Nanobody substitutions against a Sutterellaceae 4Fe-4S ferredoxin

Target, the ferredoxin or possibly one domain of it: MAMSITEACIGCGVCLPECPNGAIDTDDSGRYFIRFGLCTECLTVHERPRCLSLCPIPQCIEPSQRRTETKEDLLRKVHRIAIHRAFRALDSAEGN

Starting nanobody, numbered sequentially along the chain: QVQLQESGGGLVQAGGSLRLSCAVSGSLSSNNLMGWYRQAPGKQREFVASIFSYGITFYRDSVKGRFTISRDNAKNTVYLQMNSLKPEDTAVYYCNAIPFLGYTTYNYNPYWGQGTQVTVSS

This is the structural model for those sequences.
Amino acid sequence: MAMSITEACIGCGVCLPECPNGAIDTDDSGRYFIRFGLCTECLTVHERPRCLSLCPIPQCIEPSQRRTETKEDLLRKVHRIAIHRAFRALDSAEGN
Amino acid sequence: QVQLQESGGGLVQAGGSLRLSCAVSGSLSSNNLMGWYRQAPGKQREFVASIFSYGITFYRDSVKGRFTISRDNAKNTVYLQMNSLKPEDTAVYYCNAIPFLGYTTYNYNPYWGQGTQVTVSS
Repeated sequence: MAMSITEACIGCGVCLPECPNGAIDTDDSGRYFIRFGLCTECLTVHERPRCLSLCPIPQCIEPSQRRTETKEDLLRKVHRIAIHRAFRALDSAEGN
Repeated sequence: QVQLQESGGGLVQAGGSLRLSCAVSGSLSSNNLMGWYRQAPGKQREFVASIFSYGITFYRDSVKGRFTISRDNAKNTVYLQMNSLKPEDTAVYYCNAIPFLGYTTYNYNPYWGQGTQVTVSS
């Protein structure tokens, strides 16, 4: 399951630069949220989700209730993100 | 600094086989993703196959069953065995490595090789 940000969030922003996938964003009202499609629970990078370890507010970061994701599902998500970003980096390097 | 060197390209008749190698010099993180992309003249570079450091593989649909990616961790080398080659497989093949670093939002910054030409004649 991807991580999610609850209403307990105080908006401190310390988690934003620490997400390896850039999954943490703000909505139009300035509220922090985690993009489900970009959250891999830090699989392949950290033992535990970095945002959960970093957040000073209890119960601010919790597993998402959108759907259960197996380790295989999370690995497919990692692979999809990695390919997309490798392809985008290539386009930039080739002098667009 | 990580450098990737491809080898094993060449000219082969349709139905033939080639084996590409990608040697890595320098250090990658222990968790990484290596793979092959290809670019035909006038087309964008496209994904071919990839392998995680722990062995799980992914393939472009059009090469499944014909191409096999593998790695030799002792030699720090990744291979692409290409069987049943078709003229549409003609391209420059690029090796790619993506380290999974734990401390930056740029975790997916890839390293690229310079490419090796594969030409499949009919």

All structures and binding outcomes here were computational predictions, and none was measured.

Mutant 1. The substitution was F58→M in the binder's CDR2, where the phenylalanine rested against target R76 and H79. The mutant's affinity was estimated to be lower than that of the running best, the starting design. No reliable bound pose emerged. Methionine is hydrophobic but flexible, and probably could not replace the flat face that a ring offers to an imidazole and an arginine side chain.

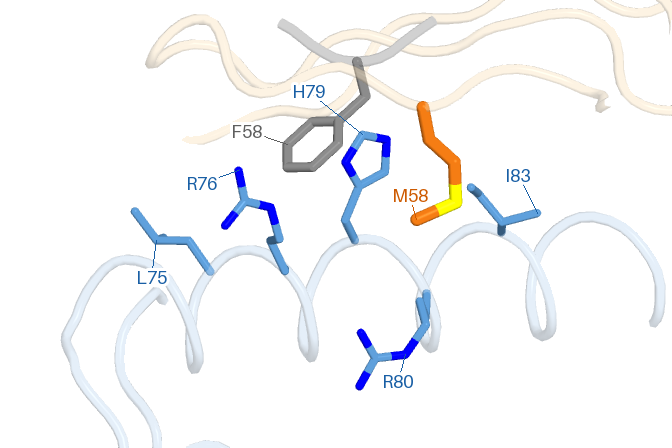
F58→M beside target L75, R76, H79, R80 and I83, with the old side chain gray, the new one orange and target residues blue. These views use one predicted model apiece and draw its polar contacts as dashes; the text follows the consensus of the predictions, so the two can differ.

Mutant 2. G102→S and T104→Y were made together in CDR3. The glycine backbone had hydrogen-bonded to target H46, while the threonine only grazed target C19 and P20. The predicted verdict for binding was essentially no change, and the pair was not kept. Neither new residue held a steady contact, which suggested that the backbone bond contributed little and that this stretch of the loop was peripheral.

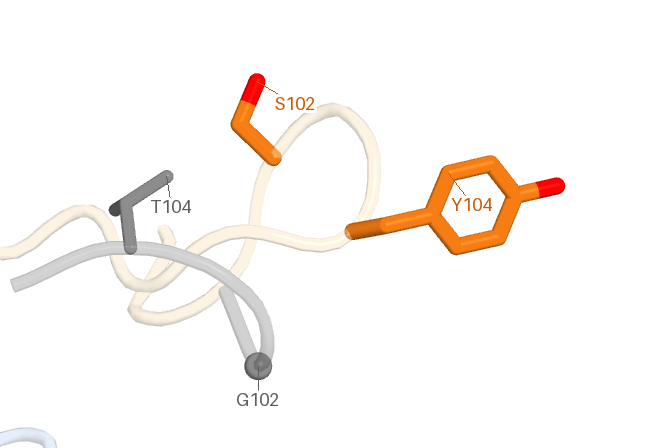
G102→S and T104→Y, with the old binder laid onto the new pose and no target residue near enough to be drawn.

Mutant 3. This mutant combined S50→L and F58→L in CDR2 with I98→Y in CDR3. S50 had hydrogen-bonded to target H79, F58 had lain against target R76 and H79, and I98 had touched target A82. Modeling suggested that the binder lost affinity. Its placement on the target became uncertain. Removing both a hydroxyl and a ring from around the target histidine was a plausible cause, as was crowding by tyrosine, but these effects could not be separated.

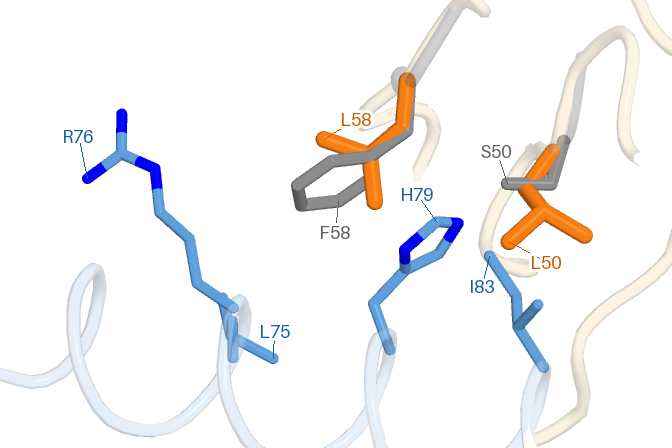
F58→L and S50→L, laid onto the earlier design's pose, with target L75, R76, H79 and I83.

Mutant 4. Two changes were made to the binder: F52→Y in CDR2 and T105→I in CDR3. The phenylalanine had packed against target V78 and H79, and the threonine had brushed target P17, C19 and P20. The computed outcome was a decline in binding. The complex could not be modeled with confidence. Position 52 was the more engaged of the two, so a hydroxyl pushed into a largely nonpolar contact was the likelier explanation, though it was not tested alone.

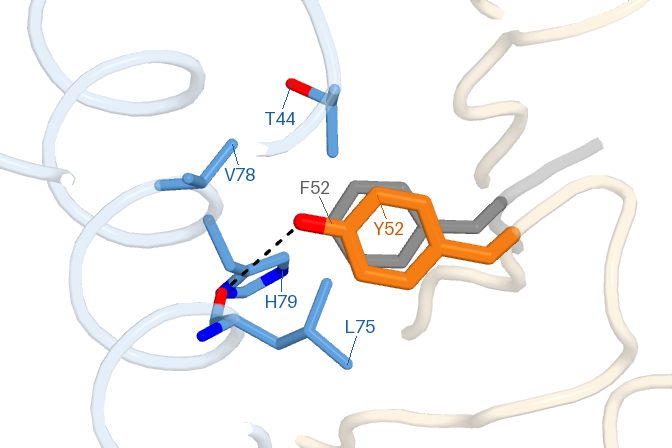
F52→Y with target T44, L75, V78 and H79.

Mutant 5. S50→T and F58→Y altered two CDR2 neighbors of target H79: the serine that hydrogen-bonded to it, and the ring that covered it and target R76. The pair was a predicted loss for binding. No dependable pose was found, although both substitutions were conservative. Threonine keeps the hydroxyl, but its extra methyl may have spoiled the approach to the histidine. The tyrosine's share could not be judged from this mutant.

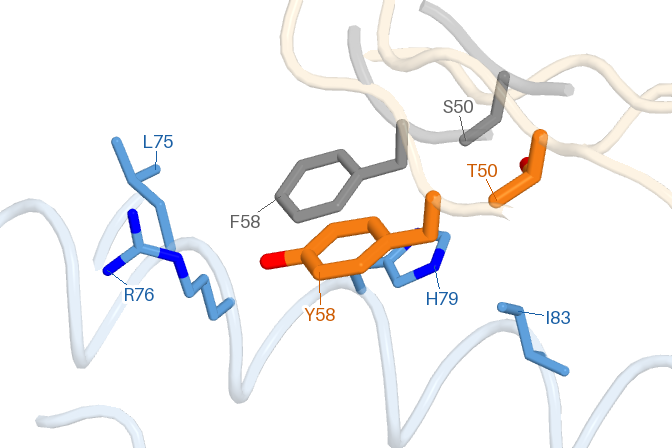
F58→Y and S50→T with target L75, R76, H79 and I83.

Mutant 6. Y54→H in CDR2 was paired with N107→H in CDR3. The tyrosine had leaned on target L75, and the asparagine on target P20. The mutant's affinity was estimated to be higher than that of the running best, and both substitutions were carried forward. Each histidine kept its predecessor's partner, and binder I98 gained a contact with target A86. An imidazole may have suited the proline better than an amide did, but the nearly unchanged contacts did not reveal which substitution helped.

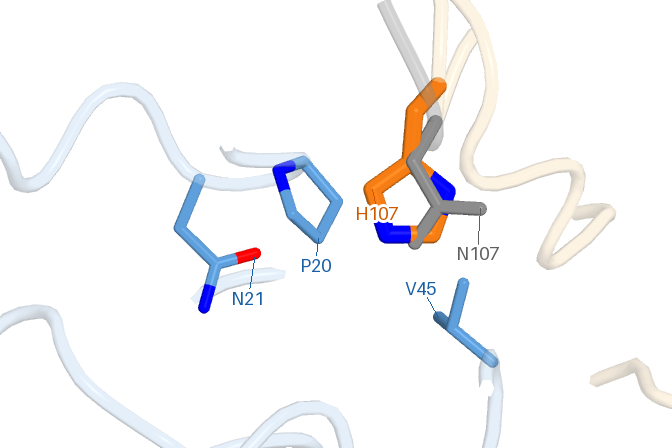
N107→H with target P20, N21 and V45.

Mutant 7. F52→R replaced a CDR2 ring that, in the running best, was nestled among target T44, L75, V78 and H79. The predicted verdict was a severe impairment of binding. The binder no longer settled into a credible pose. As a lone substitution, this pointed directly to position 52: arginine probably gave up the close hydrophobic fit and put a charge where no acidic partner was at hand.

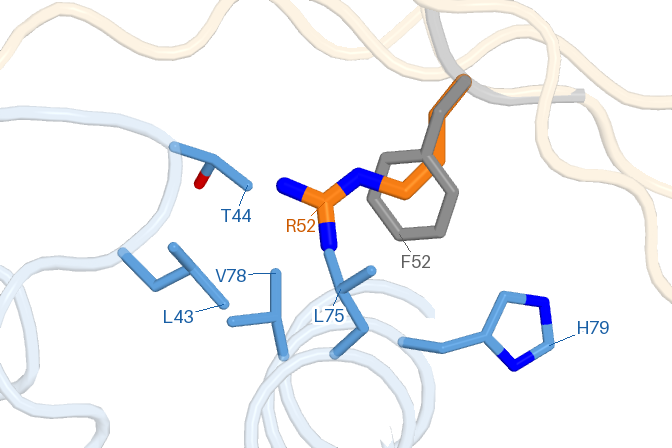
F52→R, laid onto the earlier design's pose, with target L43, T44, L75, V78 and H79.

Mutant 8. G102→F added a large side chain at a CDR3 position that only skimmed target E18, P20, V45 and H46. Modeling suggested that the binder lost affinity. The new ring did pack against target H46, so the contacts alone did not account for the result. Its bulk may have strained the loop in a way that the small serine of mutant 2 had not.

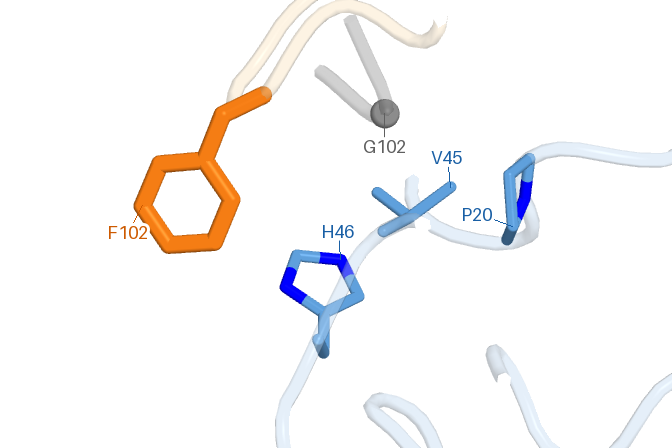
G102→F with target P20, V45 and H46.

Mutant 9. Three changes were made: S50→R in CDR2, and I98→L and Y108→F in CDR3. S50 had hydrogen-bonded to target H79, and I98 had sat on target A82 and A86. Y108 had hydrogen-bonded to target N21 while packing against it and target I81, A82 and R85. The computed outcome was a steep decline in binding. No convincing complex was obtained. Arginine was probably too long for the serine's place, and phenylalanine lacked the tyrosine's hydroxyl, but no single cause could be assigned.

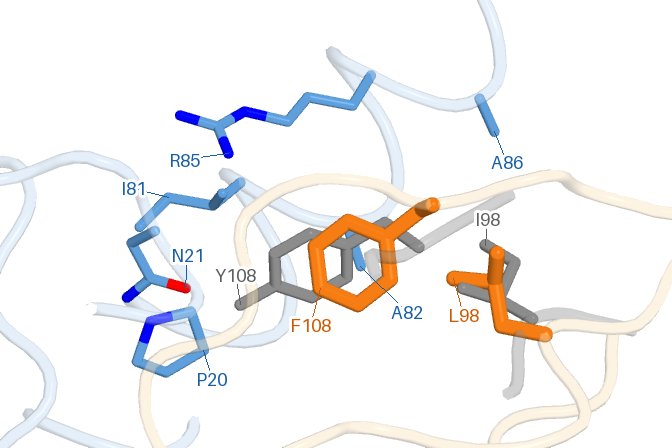
Y108→F and I98→L, laid onto the earlier design's pose, with target P20, N21, I81, A82, R85 and A86.

Mutant 10. H54→F and F58→Y in CDR2 were combined with G102→S in CDR3. H54 had touched target L75, F58 had covered target R76 and H79, and G102 had made only glancing contacts around target H46. The set was a predicted gain for binding and became the running best. F54 reached target T44 as well as L75, while binder F52 gave up its own contact with that threonine. Y58 stayed on target H79, and S102 lightly touched target V45 and H46. A more hydrophobic ring beside the target leucine was a reasonable explanation, though not an isolated one. The acceptance of Y58 here also shifted suspicion for mutant 5 toward S50→T.

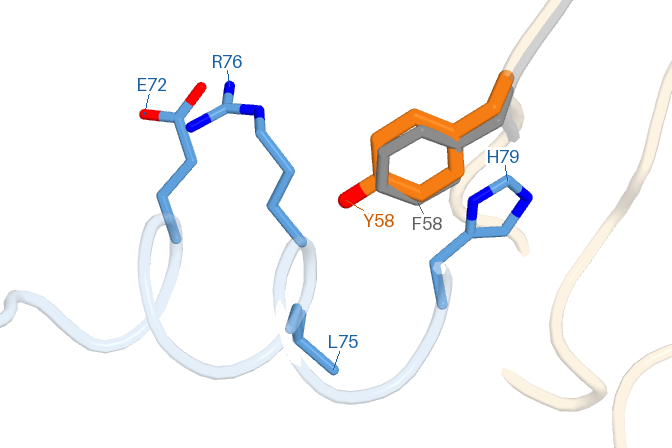
F58→Y with target E72, L75, R76 and H79.

Mutant 11. N96→L changed a residue at the base of CDR3 that had no stable contact with the target. The mutant's affinity was estimated to be higher than that of the running best, and the leucine was kept. It packed against target A86, and the binder's framework engaged further along the same helix: Y37 met target L90, R45 formed a salt bridge with target D91, and W112 reached target A93. Binder T104 lost a contact with target P20. Replacing an idle amide with a nonpolar side chain probably completed a hydrophobic patch and let the helix seat more closely.

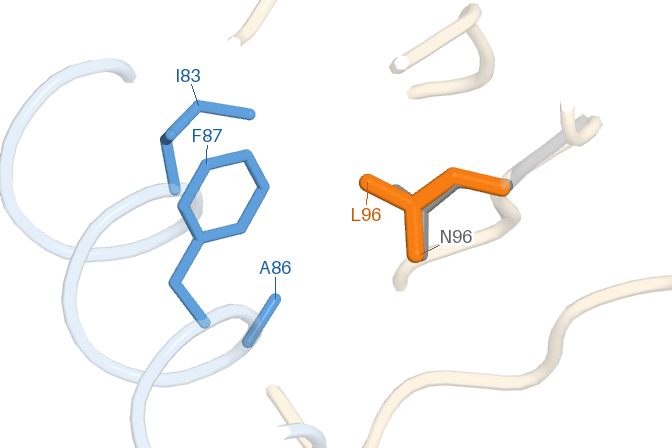
N96→L with target I83, A86 and F87.

Mutant 12. I56→F in CDR2 was paired with P110→L in CDR3. The isoleucine had only grazed target L75, whereas the proline had lain against target A86 and A89. The predicted verdict was a large impairment of binding. The pose became unreliable. Proline both restrains a backbone and fits compactly against small alanines, so its loss was a likely cause, although crowding from the new phenylalanine remained possible.

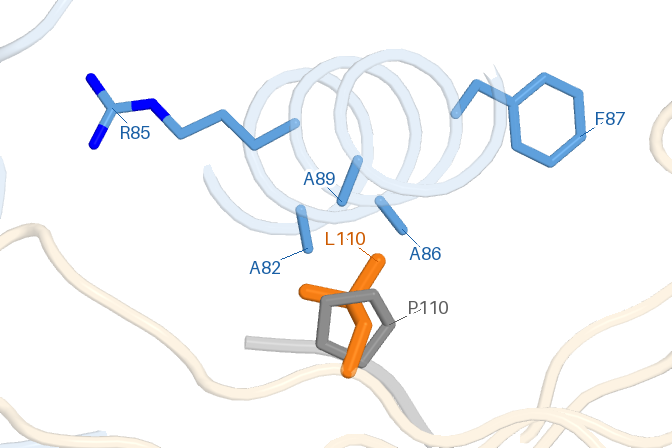
P110→L, laid onto the earlier design's pose, with target A82, R85, A86, F87 and A89.

Mutant 13. This mutant carried F52→N in CDR2 with S102→L and P110→T in CDR3. F52 had packed against target V78 and H79, S102 had skimmed target P20, V45 and H46, and P110 had contacted target A86 and A89. Modeling suggested that the binder lost a great deal of affinity. No trustworthy pose remained. Two nonpolar contacts had been handed to polar residues and bulk added at position 102; each change echoed an earlier loss, and any could have contributed.

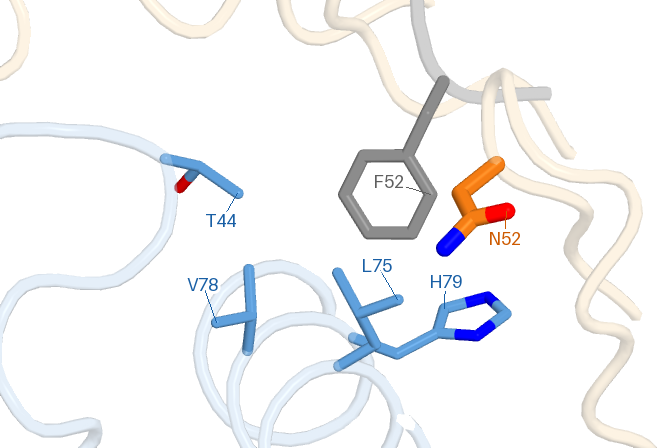
F52→N with target T44, L75, V78 and H79.

Mutant 14. Three rings were changed: F52→Y and Y58→N in CDR2, and F100→L in CDR3. F52 had touched target V78 and H79, and F100 target T44 and V78. In this model of the running best, Y58 packed against target R76 and H79 and hydrogen-bonded to the arginine's backbone. The computed outcome was a sharp decline in binding. The binder could not be placed with confidence. Together, the substitutions probably broke up the aromatic cover over target V78 and H79.

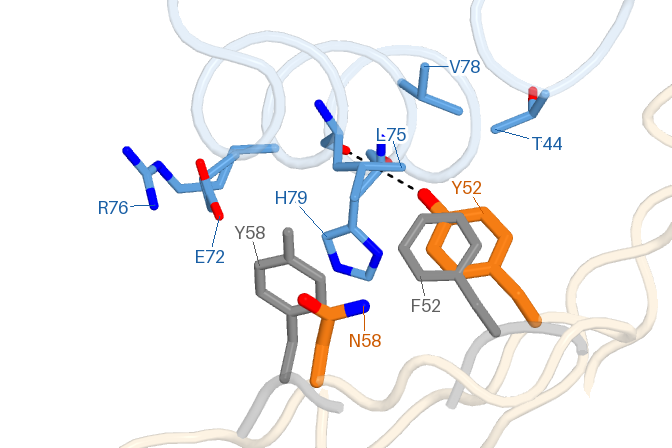
F52→Y and Y58→N with target T44, E72, L75, R76, V78 and H79.

Mutant 15. L33→P in CDR1 accompanied L96→V and F100→L in CDR3. L33 had contacted target H79, L96 target A86, and F100 target T44 and V78. The combination was a heavy predicted loss for binding. It yielded no well-defined complex. All three replacements were nonpolar but smaller, suggesting that reach and shape mattered as well as hydrophobicity. Proline may also have distorted the end of CDR1.

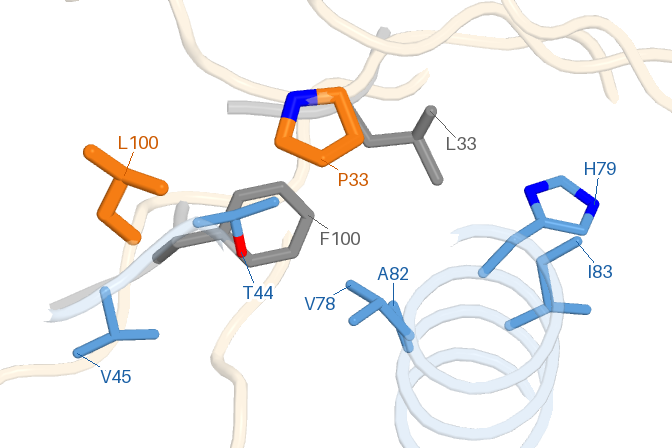
F100→L and L33→P with target T44, V45, V78, H79, A82 and I83.

Mutant 16. S50→L and F100→L replaced the CDR2 serine bonded to target H79 and the CDR3 ring lying on target T44 and V78. The mutant's affinity was estimated to be far lower than that of the running best. The binding mode was again unresolved. Leucine could not supply the hydrogen bond at position 50 and may have underfilled the space at 100. Both substitutions had appeared in earlier losses, but neither was ever tested alone.

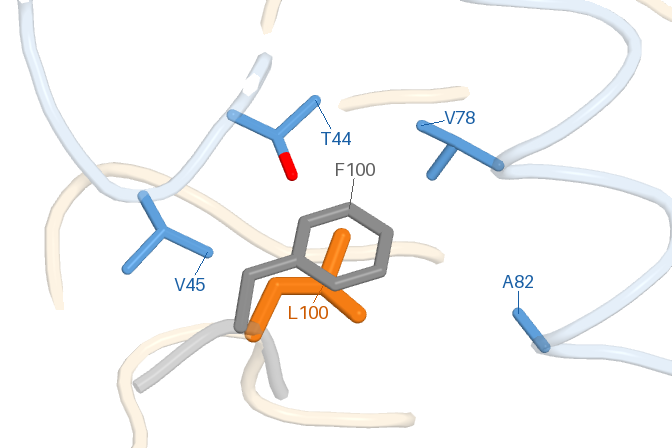
F100→L, laid onto the earlier design's pose, with target T44, V45, V78 and A82.

Mutant 17. L96→N and H107→N restored two starting residues in CDR3, alongside P99→D. L96 had packed against target A86, H107 had rested on target P20 and hydrogen-bonded to target N21, and P99 had no regular partner. The predicted verdict was an impairment of binding. The pose shifted, leaving N96 only brushing target A86, and D99 and N107 without steady contacts. Binder L101 gained target V45 and W112 gained target A86, but the Y37 contact with target L90, the R45 salt bridge to target D91 and the I98 contact with target A86 disappeared. This partly reversed mutant 11, consistent with L96 supporting the framework contacts, though the other substitutions may have contributed.

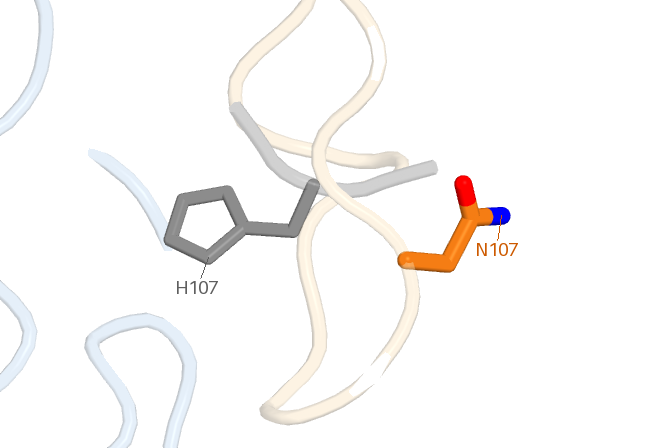
H107→N, with the old binder laid onto the new pose and no target residue close enough to be drawn.

Mutant 18. Y58→S in CDR2 was combined with I98→F and P110→W in CDR3. Y58 had engaged target R76 and H79, I98 target A82 and A86, and P110 target A86 and A89. Modeling suggested that the binder lost much of its affinity. S58 retained only target H79 and F98 only target A82, while W110 still touched both of the proline's partners. Binder F52 gained target L75, but N31 lost its hydrogen bond to the target T44 backbone, H107 its packing on target P20, and Y108 its packing on target N21. The larger rings may have propped CDR3 away from the target's loops, compounding the loss of the ring at 58.

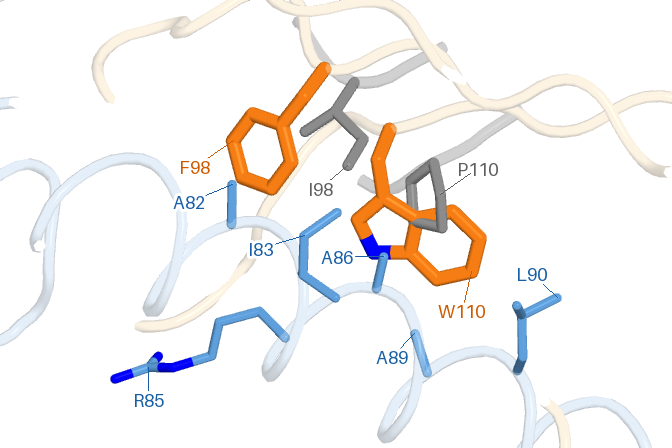
P110→W and I98→F with target A82, I83, R85, A86, A89 and L90.

The best design overall was mutant 11, which differed from the start by Y54→F, F58→Y, N96→L, G102→S and N107→H. It was predicted to bind far better than the starting nanobody, with moderate confidence in the modeled interface.

Final sequence: QVQLQESGGGLVQAGGSLRLSCAVSGSLSSNNLMGWYRQAPGKQREFVASIFSFGITYYRDSVKGRFTISRDNAKNTVYLQMNSLKPEDTAVYYCLAIPFLSYTTYHYNPYWGQGTQVTVSS

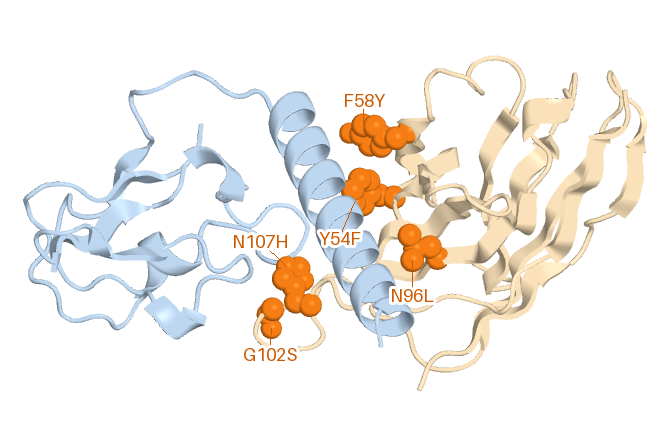
The whole final complex, with the target pale blue, the binder pale orange and the side chains that differ from the start as orange spheres.

The predictions favored a binder that covered the target's helical surface from L75 to E94 and reached the neighboring loops. Around target L75, R76, V78 and H79, they favored aromatic side chains: phenylalanine at binder positions 52, 54 and 100, and tyrosine or phenylalanine at 58. Target H79 was further enclosed by binder L33 and F47 and hydrogen-bonded to the small S50.

Over target A82, A86 and A89, the preference was for closely fitting nonpolar residues, namely binder L96, I98 and P110, with leucine at 96 the one gain shown by a lone substitution. Farther along, the binder's Y37, R45 and W112 covered target F87, L90 and A93, and R45 paired with target D91 and E94. At target P20 and N21, the favored design offered rings able to hydrogen-bond, H107 and Y108, while binder N31 bonded to the target T44 backbone.

The clearest things to avoid, each a predicted loss on its own, were arginine at binder position 52, methionine in place of the ring at 58, and a bulky ring at 102. On weaker evidence from combined substitutions, the predictions also disfavored enlarging S50, making F52 more polar, shrinking F100, putting aromatic residues at 98 and replacing P110.